The binder covers a largely helical face of a plant histidine-containing phosphotransfer protein. Greasy side chains lie among acidic and polar ones here, next to a stretch of glycine and serines.

The target sequence is: MEKKQLHRQIAVMRQSLFDQGYLDEQFVQLEELQDDANPNFVEEVATLYYRDSSRLIHNIEQALEKSPLDFHKLDSYMHQLKGSSSSIGAKKVKAECTQFREYCRTANGEG

The starting binder, a nanobody numbered sequentially along its chain, is: QVQLQESGGGLVQAGSSLRLACAATGSTVSDYIMGWYRQAPGKQRGMVAIILIGGLIFYADSVKGRFTISRDNAKNTVYLQMNSLKPEDTATYYCHALPNLDYVPPGGNNNYWGQGTQVTVSS

Predicted starting complex, target first:
């Protein structure tokens, strides 16, 4: 596969993620941080995000299996996931984290 | 209006360590993508380390394993621990804050830079 054809495929995929609402404008800000000294920055950060979000999702699943639920721990995991998702522009994940944290706040501290 | 003030630079011998600090006022560092950049004479400014809002960290290849970025939210300060310093690390080091678009204050959509701190590593 030639470099030009691969670059075009990446551009189409990127635009599709924006069109479907998976990415927001924060991703563009992240892309603009990439410099000549760090030409793989966006790829490396995306890879780090994938690995960390997978770890956090696993931890959330384990915490949800416990009784009674530890809402402080769940909120902490969701806070971490929301922060990384916001940083990379993962719009849908960020929105779900916000909603879940509201449930945790309501269940734990509604007074 | 975030203000960033770097400190901790100096002249050291190769192999030495330094710890840079970036104290922030006017806003909370945990709401920003914080980073350290460096610029040597005649070179373009380049990224050294970035810490995302959720704590994920990126390092430039040239500093991996030697430099550590960290954030102390209680002191509203970001650090760069620089170990095993080399002459090629000689540069002005700048702290940078990139706002998260979700936390945009009125009139505050700007990238914020510190004034820089000089690190000189002699052979």
């Amino acid at each position: 596969m030639e470099k030009k054809q691969l670059h075009r495929q990446i551009a189409v995929m990127r635009q599709s993620l924006f069109d479907q609402g998976y990415l927001d404008e924060q991703f563009v800000q992240l892309e603009e941080l990439q410099d000549d000294a760090n030409p793989n920055f966006v790829e490396e950060v995306a890879t780090l995000y994938y690995r960390d979000s997978s770890r956090l999702i696993h931890n959330i699943e384990q915490a949800l299996e416990k009784s009674p639920l530890d809402f402080h721990k769940l909120d902490s995991y969701m806070h971490q996931l929301k922060g990384s998702s916001s940083s990379i522009g993962a719009k849908k994940v960020k929105a779900e984290c916000t909603q879940f944290r509201e449930y945790c706040r309501t269940a734990n501290g509604e007074g | 209006q975030v203000q960033l003030q770097e400190s901790g630079g100096g002249l050291v011998q190769a192999g030495s360590s330094l710890r840079l600090a970036c104290a922030a006022t006017g806003s909370t560092v945990s709401d920003y993508i914080m980073g350290w950049y460096r610029q040597a004479p005649g070179k373009q400014r380049g990224m050294v380390a970035i810490i995302l809002i959720g704590g994920l960290i990126f390092y430039a290849d040239s500093v991996k394993g030697r430099f550590t970025i960290s954030r102390d939210n209680a002191k509203n300060t970001v650090y760069l621990q620089m170990n095993s310093l080399k002459p090629e690390d000689t540069a002005t080091y700048y702290c940078h804050a990139l706002p998260n678009l979700d936390y945009v204050p009125p009139g505050g959509n700007n990238n914020y830079w510190g004034q820089g701190t000089q690190v000189t590593v002699s052979s």

The binder's CDR2 loop reaches from target F41, V45 and Y49 across to G83, S84 and S87. Its CDR3 loop meets target Q26, Q29, L33 and K94, and framework M47 lies against target L33 and F41. Every structure here is predicted, and every verdict on binding is computed from those structures, not measured. Each variant is compared with the parent, the best design so far.

## G54A and F58L

What happens when G54A adds a methyl group and F58L removes a ring? Binder G54 grazes target Q80, G83, S84 and S87, while F58 rests on target N38, F41, E44 and V45.

Predicted affinity falls. A54 meets target G83 and S84, and L58 trades target N38 and V45 for L48. The salt bridge from binder K64 to target E44 disappears. Leucine may cover this patch less well than a flat ring, though either edit could be responsible.

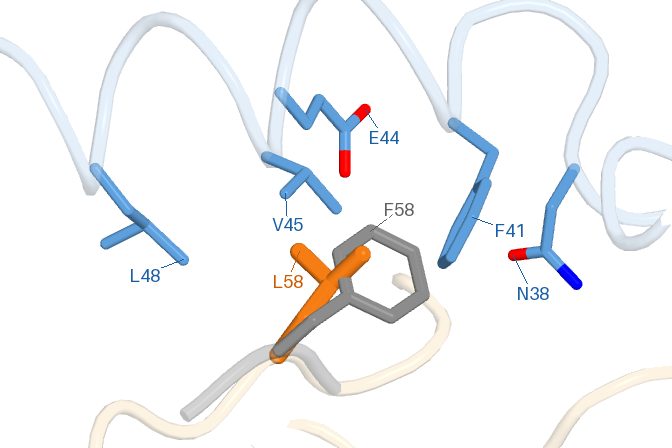
F58L beside target N38, F41, E44, V45 and L48, with the old side chain gray, the new one orange and the target's residues blue. These views use one predicted model apiece and draw its polar contacts as dashes; the text counts only contacts that most of the models share.

## G54D and D102I

Can the binder gain one acid through G54D and give up another through D102I? G54 lies lightly against the target's serine stretch, and D102 forms a hydrogen bond to target S86 and a salt bridge with K94.

The predicted loss is large, and the model cannot place the binder reliably. Isoleucine cannot form a salt bridge, and aspartate may be awkward where glycine sat, but there are no dependable contacts to test either idea.

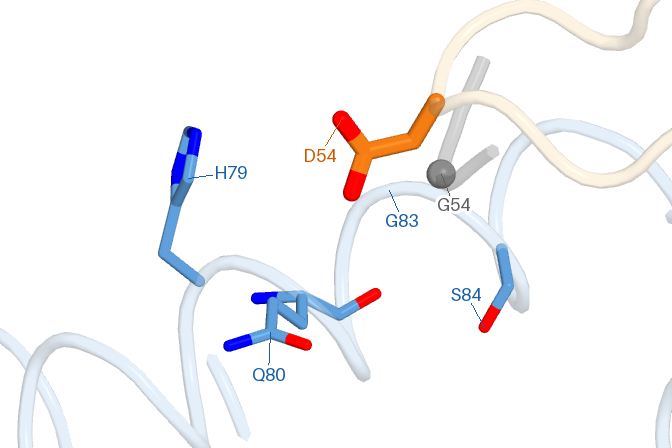
G54D near target H79, Q80, G83 and S84.

## F58Y and L101I

What do an added hydroxyl, F58Y, and a shifted branch, L101I, do together? Binder F58 covers the patch around target F41. L101 touches target E25 and Q26, with a backbone hydrogen bond to Q26.

This variant is a better predicted binder and becomes the parent. Y58 keeps the ring's contacts and adds a hydrogen bond to target N38, while I101 only brushes target Q26. The new bond is a plausible reason, although the edits are not tested separately.

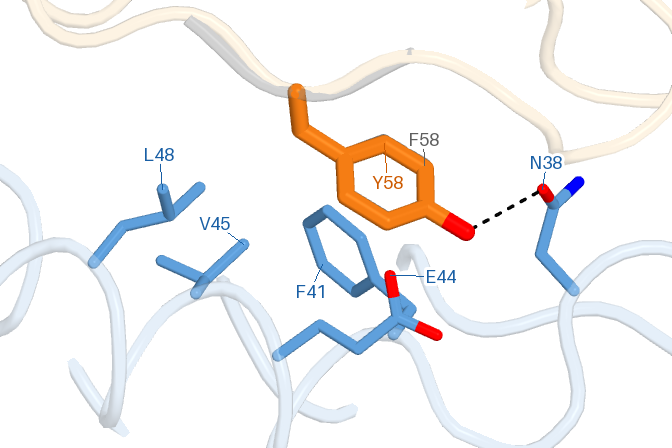
F58Y with target N38, F41, E44, V45 and L48.

## I33L and L98V

Do the conservative swaps I33L and L98V matter? Binder I33 touches target S87, and binder L98 touches target L33.

Predicted affinity holds about level, and the parent stays. The binder's new L33 meets the target's L33, while V98 lies against target Q29. One contact seems to substitute for another.

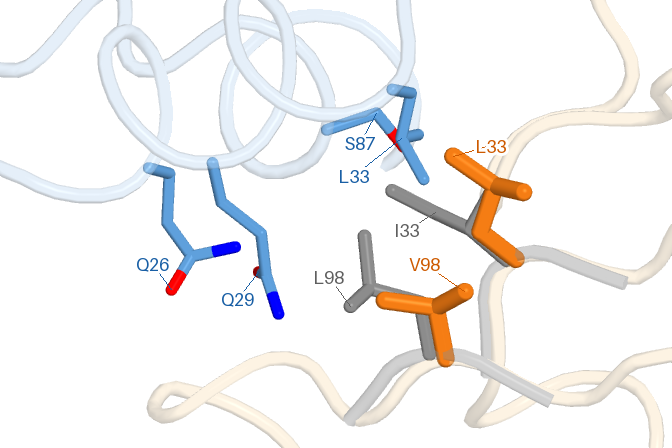
L98V and I33L near target Q26, Q29, L33 and S87.

## Y58R and L98Q

How does the interface take the more polar pair Y58R and L98Q? Binder Y58 bonds to target N38 and covers F41, E44 and V45, and L98 leans on target L33.

The pair is predicted to be very harmful, with no trustworthy pose. Arginine might in principle pair with target E44, but both edits put polar groups against greasy surface, which probably costs more.

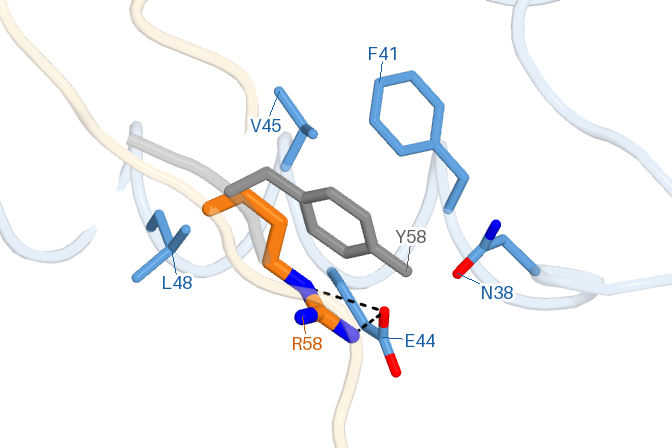
Y58R among target N38, F41, E44, V45 and L48.

## L56V and Y58T

Will the shorter side chains of L56V and Y58T serve? Binder L56 lies on target L48, Y49 and D52, and Y58 covers the neighboring patch around target F41.

Predicted affinity falls sharply, and the complex has no settled arrangement. Shortening both residues may leave too much of this helix uncovered.

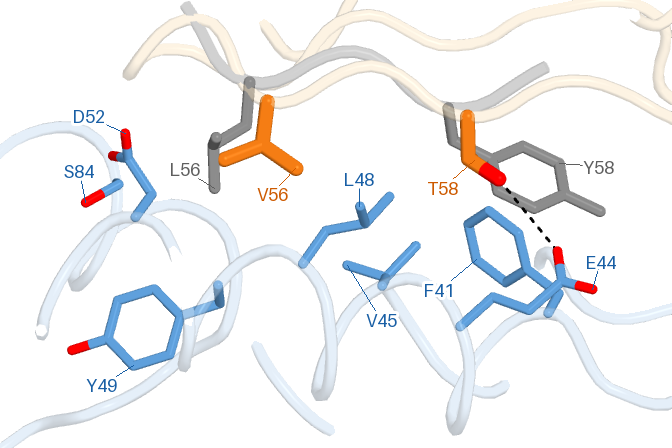
Y58T and L56V with target F41, E44, V45, L48, Y49, D52 and S84.

## I53A and Y58F

What follows from trimming with I53A and Y58F? Binder I53 touches target G83 and makes a backbone hydrogen bond to S87. Y58 holds its own hydrogen bond to target N38.

The edits are predicted to be harmless, and the parent is kept. A53 retains both interactions, and F58 keeps the packing without the bond. Binder N110 gains a hydrogen bond to target Q29, while N100 loses one to target S86. The tyrosine hydroxyl thus looks dispensable, at least in this setting.

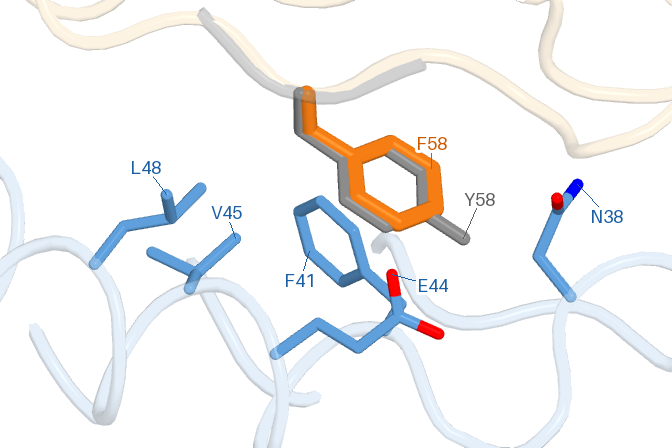
Y58F facing target N38, F41, E44, V45 and L48.

## Y58F and N100Y

What if Y58F comes with N100Y instead? Binder Y58 bonds to target N38, and N100 nestles against target Q26 and S86, hydrogen bonding to Q26 and to the backbone of S86.

The result is a predicted loss. F58 still covers its patch, and Y100 exchanges the asparagine's bonds for one to target K94. Binder I33 and I53 slip off target S87 and G83. Since Y58F was tolerated before, suspicion leans toward the bulk at 100.

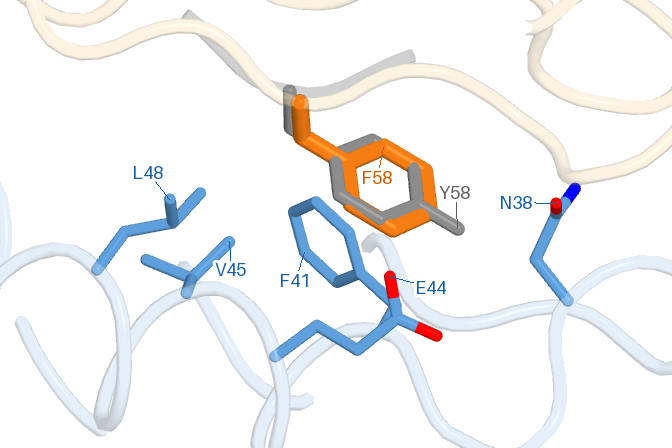
Y58F alongside target N38, F41, E44, V45 and L48.

## L52Y and Y58K

Can the binder gain a ring with L52Y while losing one with Y58K? Binder L52 touches target S87, and Y58 spans target N38, F41, E44 and V45.

This is a much poorer predicted binder, whose position on the target is uncertain. Tyrosine may crowd the serine stretch, and lysine offers no flat face to target F41.

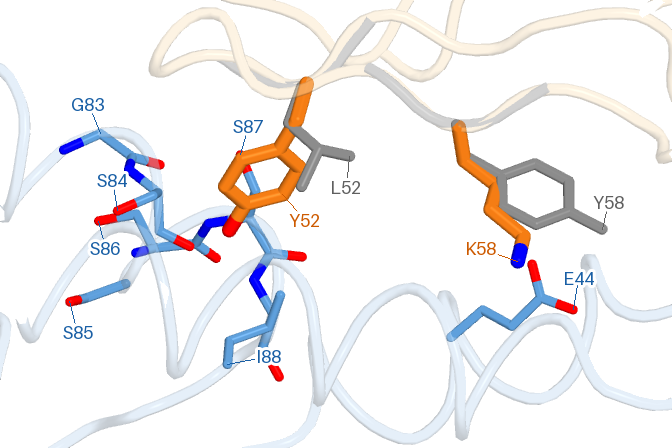
Y58K and L52Y, with the variant laid onto the parent's pose, near target E44 and G83 through I88.

## G54E and L56W

Is there room for G54E and L56W? Binder G54 skims the target around G83, and L56 rests on target L48, Y49 and D52.

Together they are predicted to be harmful. E54 touches target G83, and W56 adds target S84 to the leucine's contacts. However, binder I33, I53 and Y58 lose their packing on target S87, G83 and V45, respectively. The added bulk may push neighbors out of place.

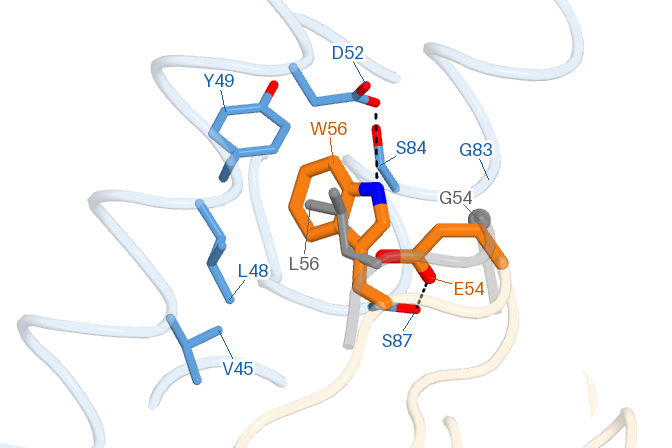
L56W and G54E with target V45, L48, Y49, D52, G83, S84 and S87.

## I53Q and Y58V

How do I53Q and Y58V fare? Binder I53 meets target G83 and bonds through the backbone to S87, while Y58 joins target N38 to the patch around F41.

The variant is a poorer predicted binder. Q53 adds packing and another hydrogen bond at target S87, but V58 loses target N38, and binder M47 leaves target L33. The extra bond apparently cannot make up for these changes.

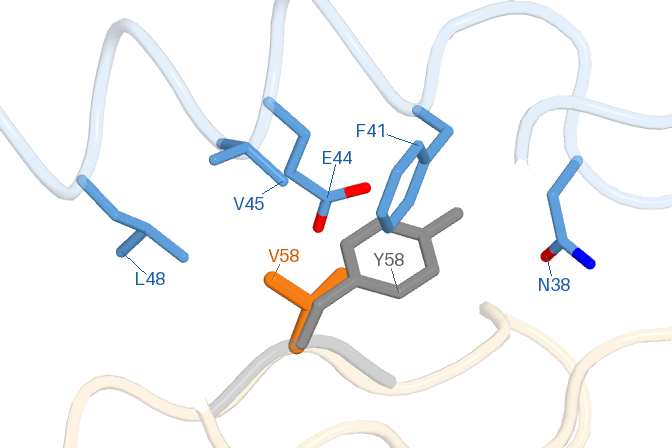
Y58V near target N38, F41, E44, V45 and L48.

## L56N and N100S

What comes of the small polar residues in L56N and N100S? Binder L56 covers target L48, Y49 and D52, and N100 bonds to target Q26 and S86.

Predicted affinity is essentially unchanged, so the parent remains. N56 touches only target L48, and S100 hardly reaches the target. Binder L52 takes over target V45 from Y58, and M47 gains target N38. These shifts may compensate, and neither original side chain appears essential.

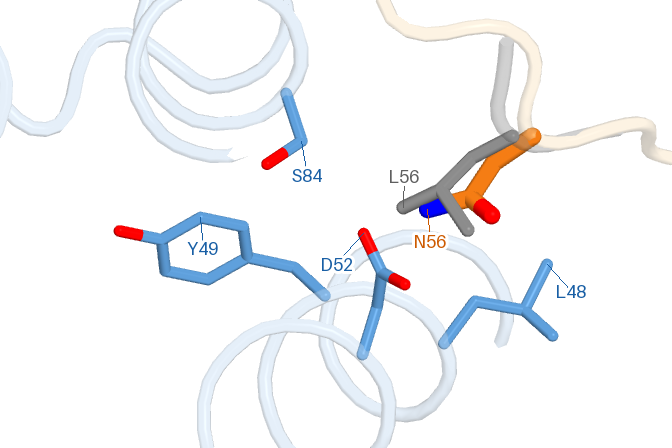
L56N beside target L48, Y49, D52 and S84.

## G54D and L56R

What do the opposite charges of G54D and L56R bring? Binder G54 sits close to target G83 and S84, and L56 lies across target L48, Y49 and D52.

They bring a large predicted loss. R56 forms a salt bridge with target D52 but abandons L48 and Y49. D54 presses on target G83 and S84, and binder I53 loses G83. An exposed salt bridge may be too little to pay for an acid against the helix and the lost packing.

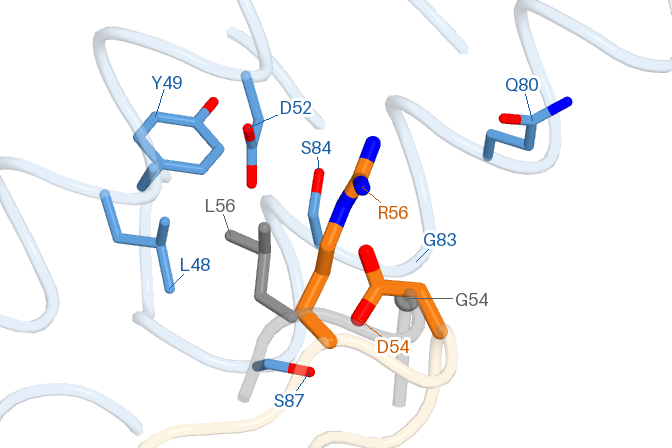
L56R and G54D with target L48, Y49, D52, Q80, G83, S84 and S87.

## L52I and L56G

How much depends on the leucines changed by L52I and L56G? Binder L52 touches target S87, and L56 meets target L48, Y49 and D52.

Predicted affinity drops steeply, and no reliable pose emerges. Glycine removes a side chain and may loosen the loop, while isoleucine branches nearer the backbone and may fit differently. Their shares of the loss are unknown.

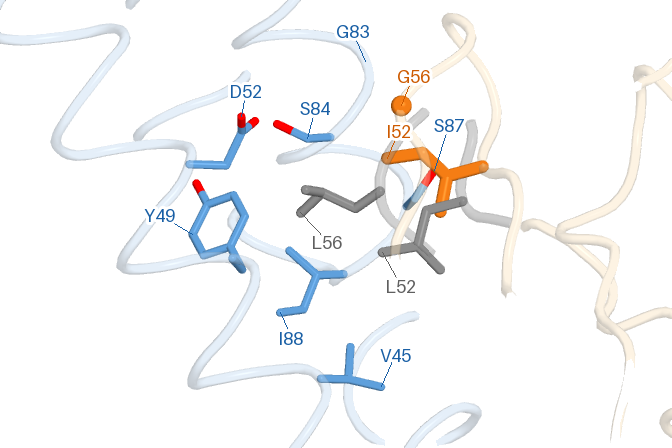
L52I and L56G near target V45, Y49, D52, G83, S84, S87 and I88.

## L56T and Y103D

What about L56T together with Y103D? Binder L56 lies along target L48, Y49 and D52, whereas Y103 makes only glancing contact with target K82, G83 and S86.

The combination is predicted to be harmful. T56 keeps target L48 and hydrogen bonds to D52, while D103 finds no lasting partner. Binder N100 loses its bond to target S86, though I101 and N110 gain contact with target Q29. Given that asparagine was tolerated at 56, the contacts leave the cause unclear.

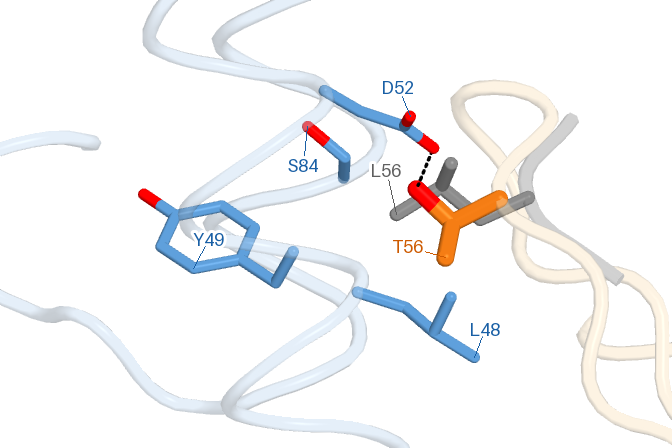
L56T with target L48, Y49, D52 and S84.

## I53K and Y58F

What happens when Y58F accompanies I53K? Binder I53 touches target G83 and bonds to S87, and Y58 bonds to target N38.

Predicted affinity falls. F58 keeps the ring's packing, and K53 keeps the backbone bond but loses target G83. This variant differs from the harmless I53A and Y58F pair only at 53, so lysine is the poorer choice there, perhaps because its charge finds no partner.

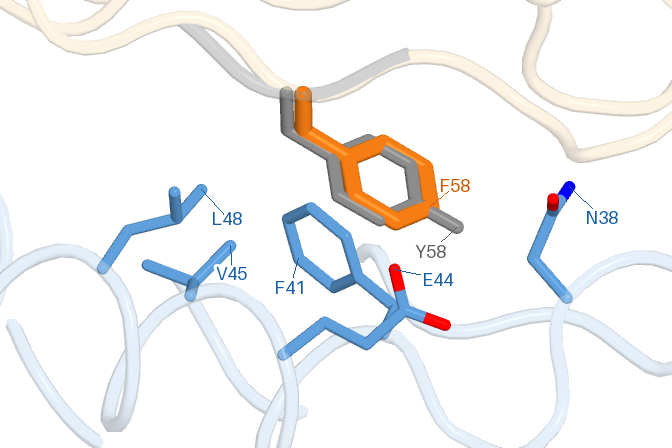
Y58F against target N38, F41, E44, V45 and L48.

## Y58N and L98F

Can Y58N and L98F move a ring from one loop to another? Binder Y58 covers target N38, F41, E44 and V45, and L98 touches target L33.

The outcome is a large predicted loss. N58 meets target F41, V45 and L48, and F98 meets target Q29 and L33. Binder M47 loses target L33 and its backbone bond to D35, and the K64 salt bridge to target E44 breaks. The ring at 58 may help seat the framework, or F98 may displace it.

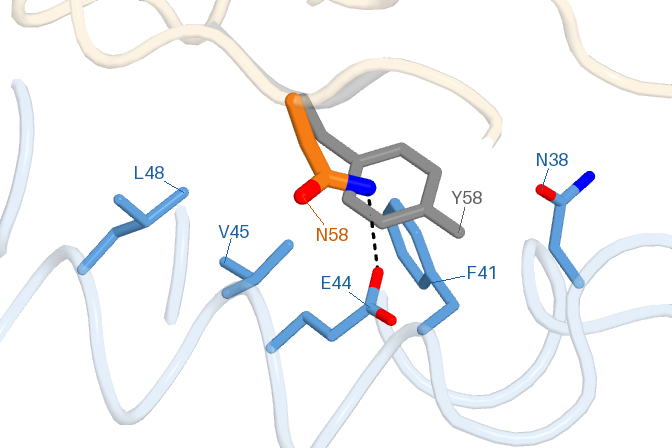
Y58N among target N38, F41, E44, V45 and L48.

## I50V and I53F

What does shrinking one isoleucine with I50V and enlarging another with I53F do? Binder I50 just brushes target F41, and I53 touches target G83 and bonds to S87.

The pair is predicted to be helpful, and this variant becomes the parent. V50 stays marginal, while F53 spreads over target G83, S86 and S87 and keeps the backbone bond. Binder L52 gains target V45, although I33 leaves target S87 and N100 loses its bond to target S86. Small target residues plausibly offer a ring a flat bed, but I50V may contribute too.

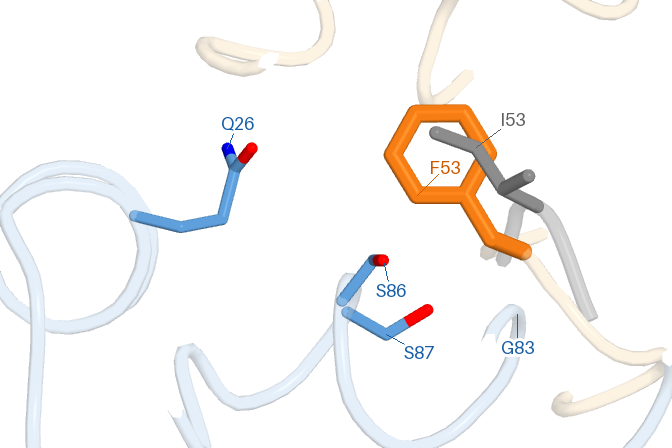
I53F with target Q26, G83, S86 and S87.

## L52N and F53Q

Would the amides of L52N and F53Q suit the target's serines? Binder L52 bridges target V45 and S87, and F53 covers target G83, S86 and S87.

This variant is a far poorer predicted binder. N52 hydrogen bonds to target S84 and S87 but loses V45. Q53 keeps only target G83, and the backbone bond to S87 is gone. Serines already bond well with water, so the new bonds may gain little against the nonpolar packing surrendered.

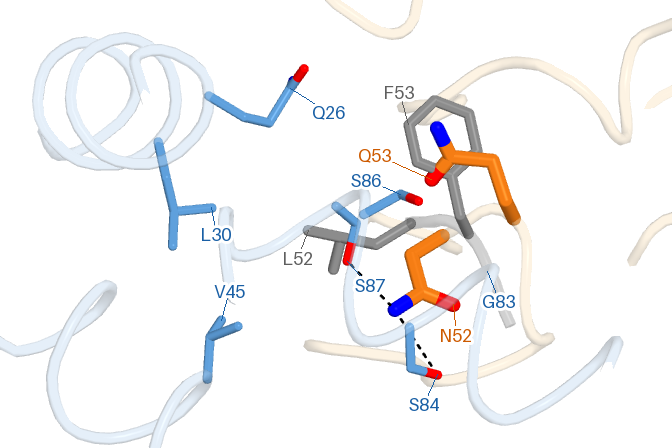
F53Q and L52N near target Q26, L30, V45, G83, S84, S86 and S87.

## What this target wants

The best design carries F58Y, L101I, I50V and I53F. It is a better predicted binder than the start, and its modelled interface is moderately confident.

Its sequence is: QVQLQESGGGLVQAGSSLRLACAATGSTVSDYIMGWYRQAPGKQRGMVAVILFGGLIYYADSVKGRFTISRDNAKNTVYLQMNSLKPEDTATYYCHALPNIDYVPPGGNNNYWGQGTQVTVSS

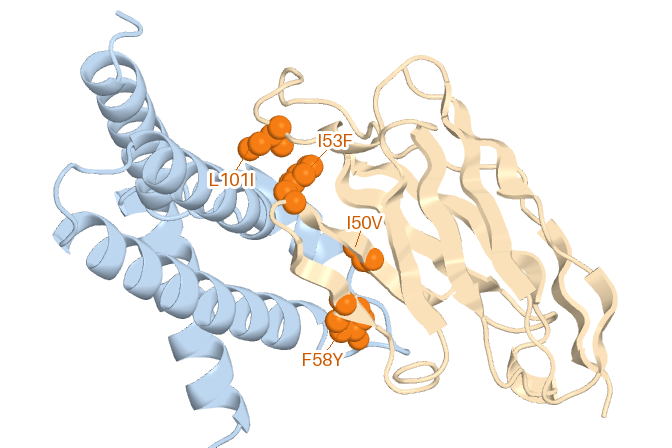
The whole final complex, with the target pale blue, the binder pale orange and the side chains that differ from the start as orange spheres.

The predictions favor an interface built around CDR2, although paired edits make most single assignments tentative. Binder position 58 prefers an aromatic ring over target F41, with tyrosine adding a bond to N38. Every variant without that ring shows a predicted loss. Position 53 does best with phenylalanine over target G83, S86 and S87, and tolerates alanine. Leucine is favored at 52, between target V45 and S87, and glycine at 54. Leucine at 56 covers target L48 and Y49, though asparagine passes in one variant.

Around this core, the best design keeps binder M47 on target L33 and F41, L98 on target Q29 and L33, and I101 along target D24 to Q26. Salt bridges join binder K64 to target E44 and binder D102 to target K94. The predictions argue against charged residues at binder 53, 54, 56 and 58, and against trading nonpolar packing for extra hydrogen bonds simply because the target surface looks polar.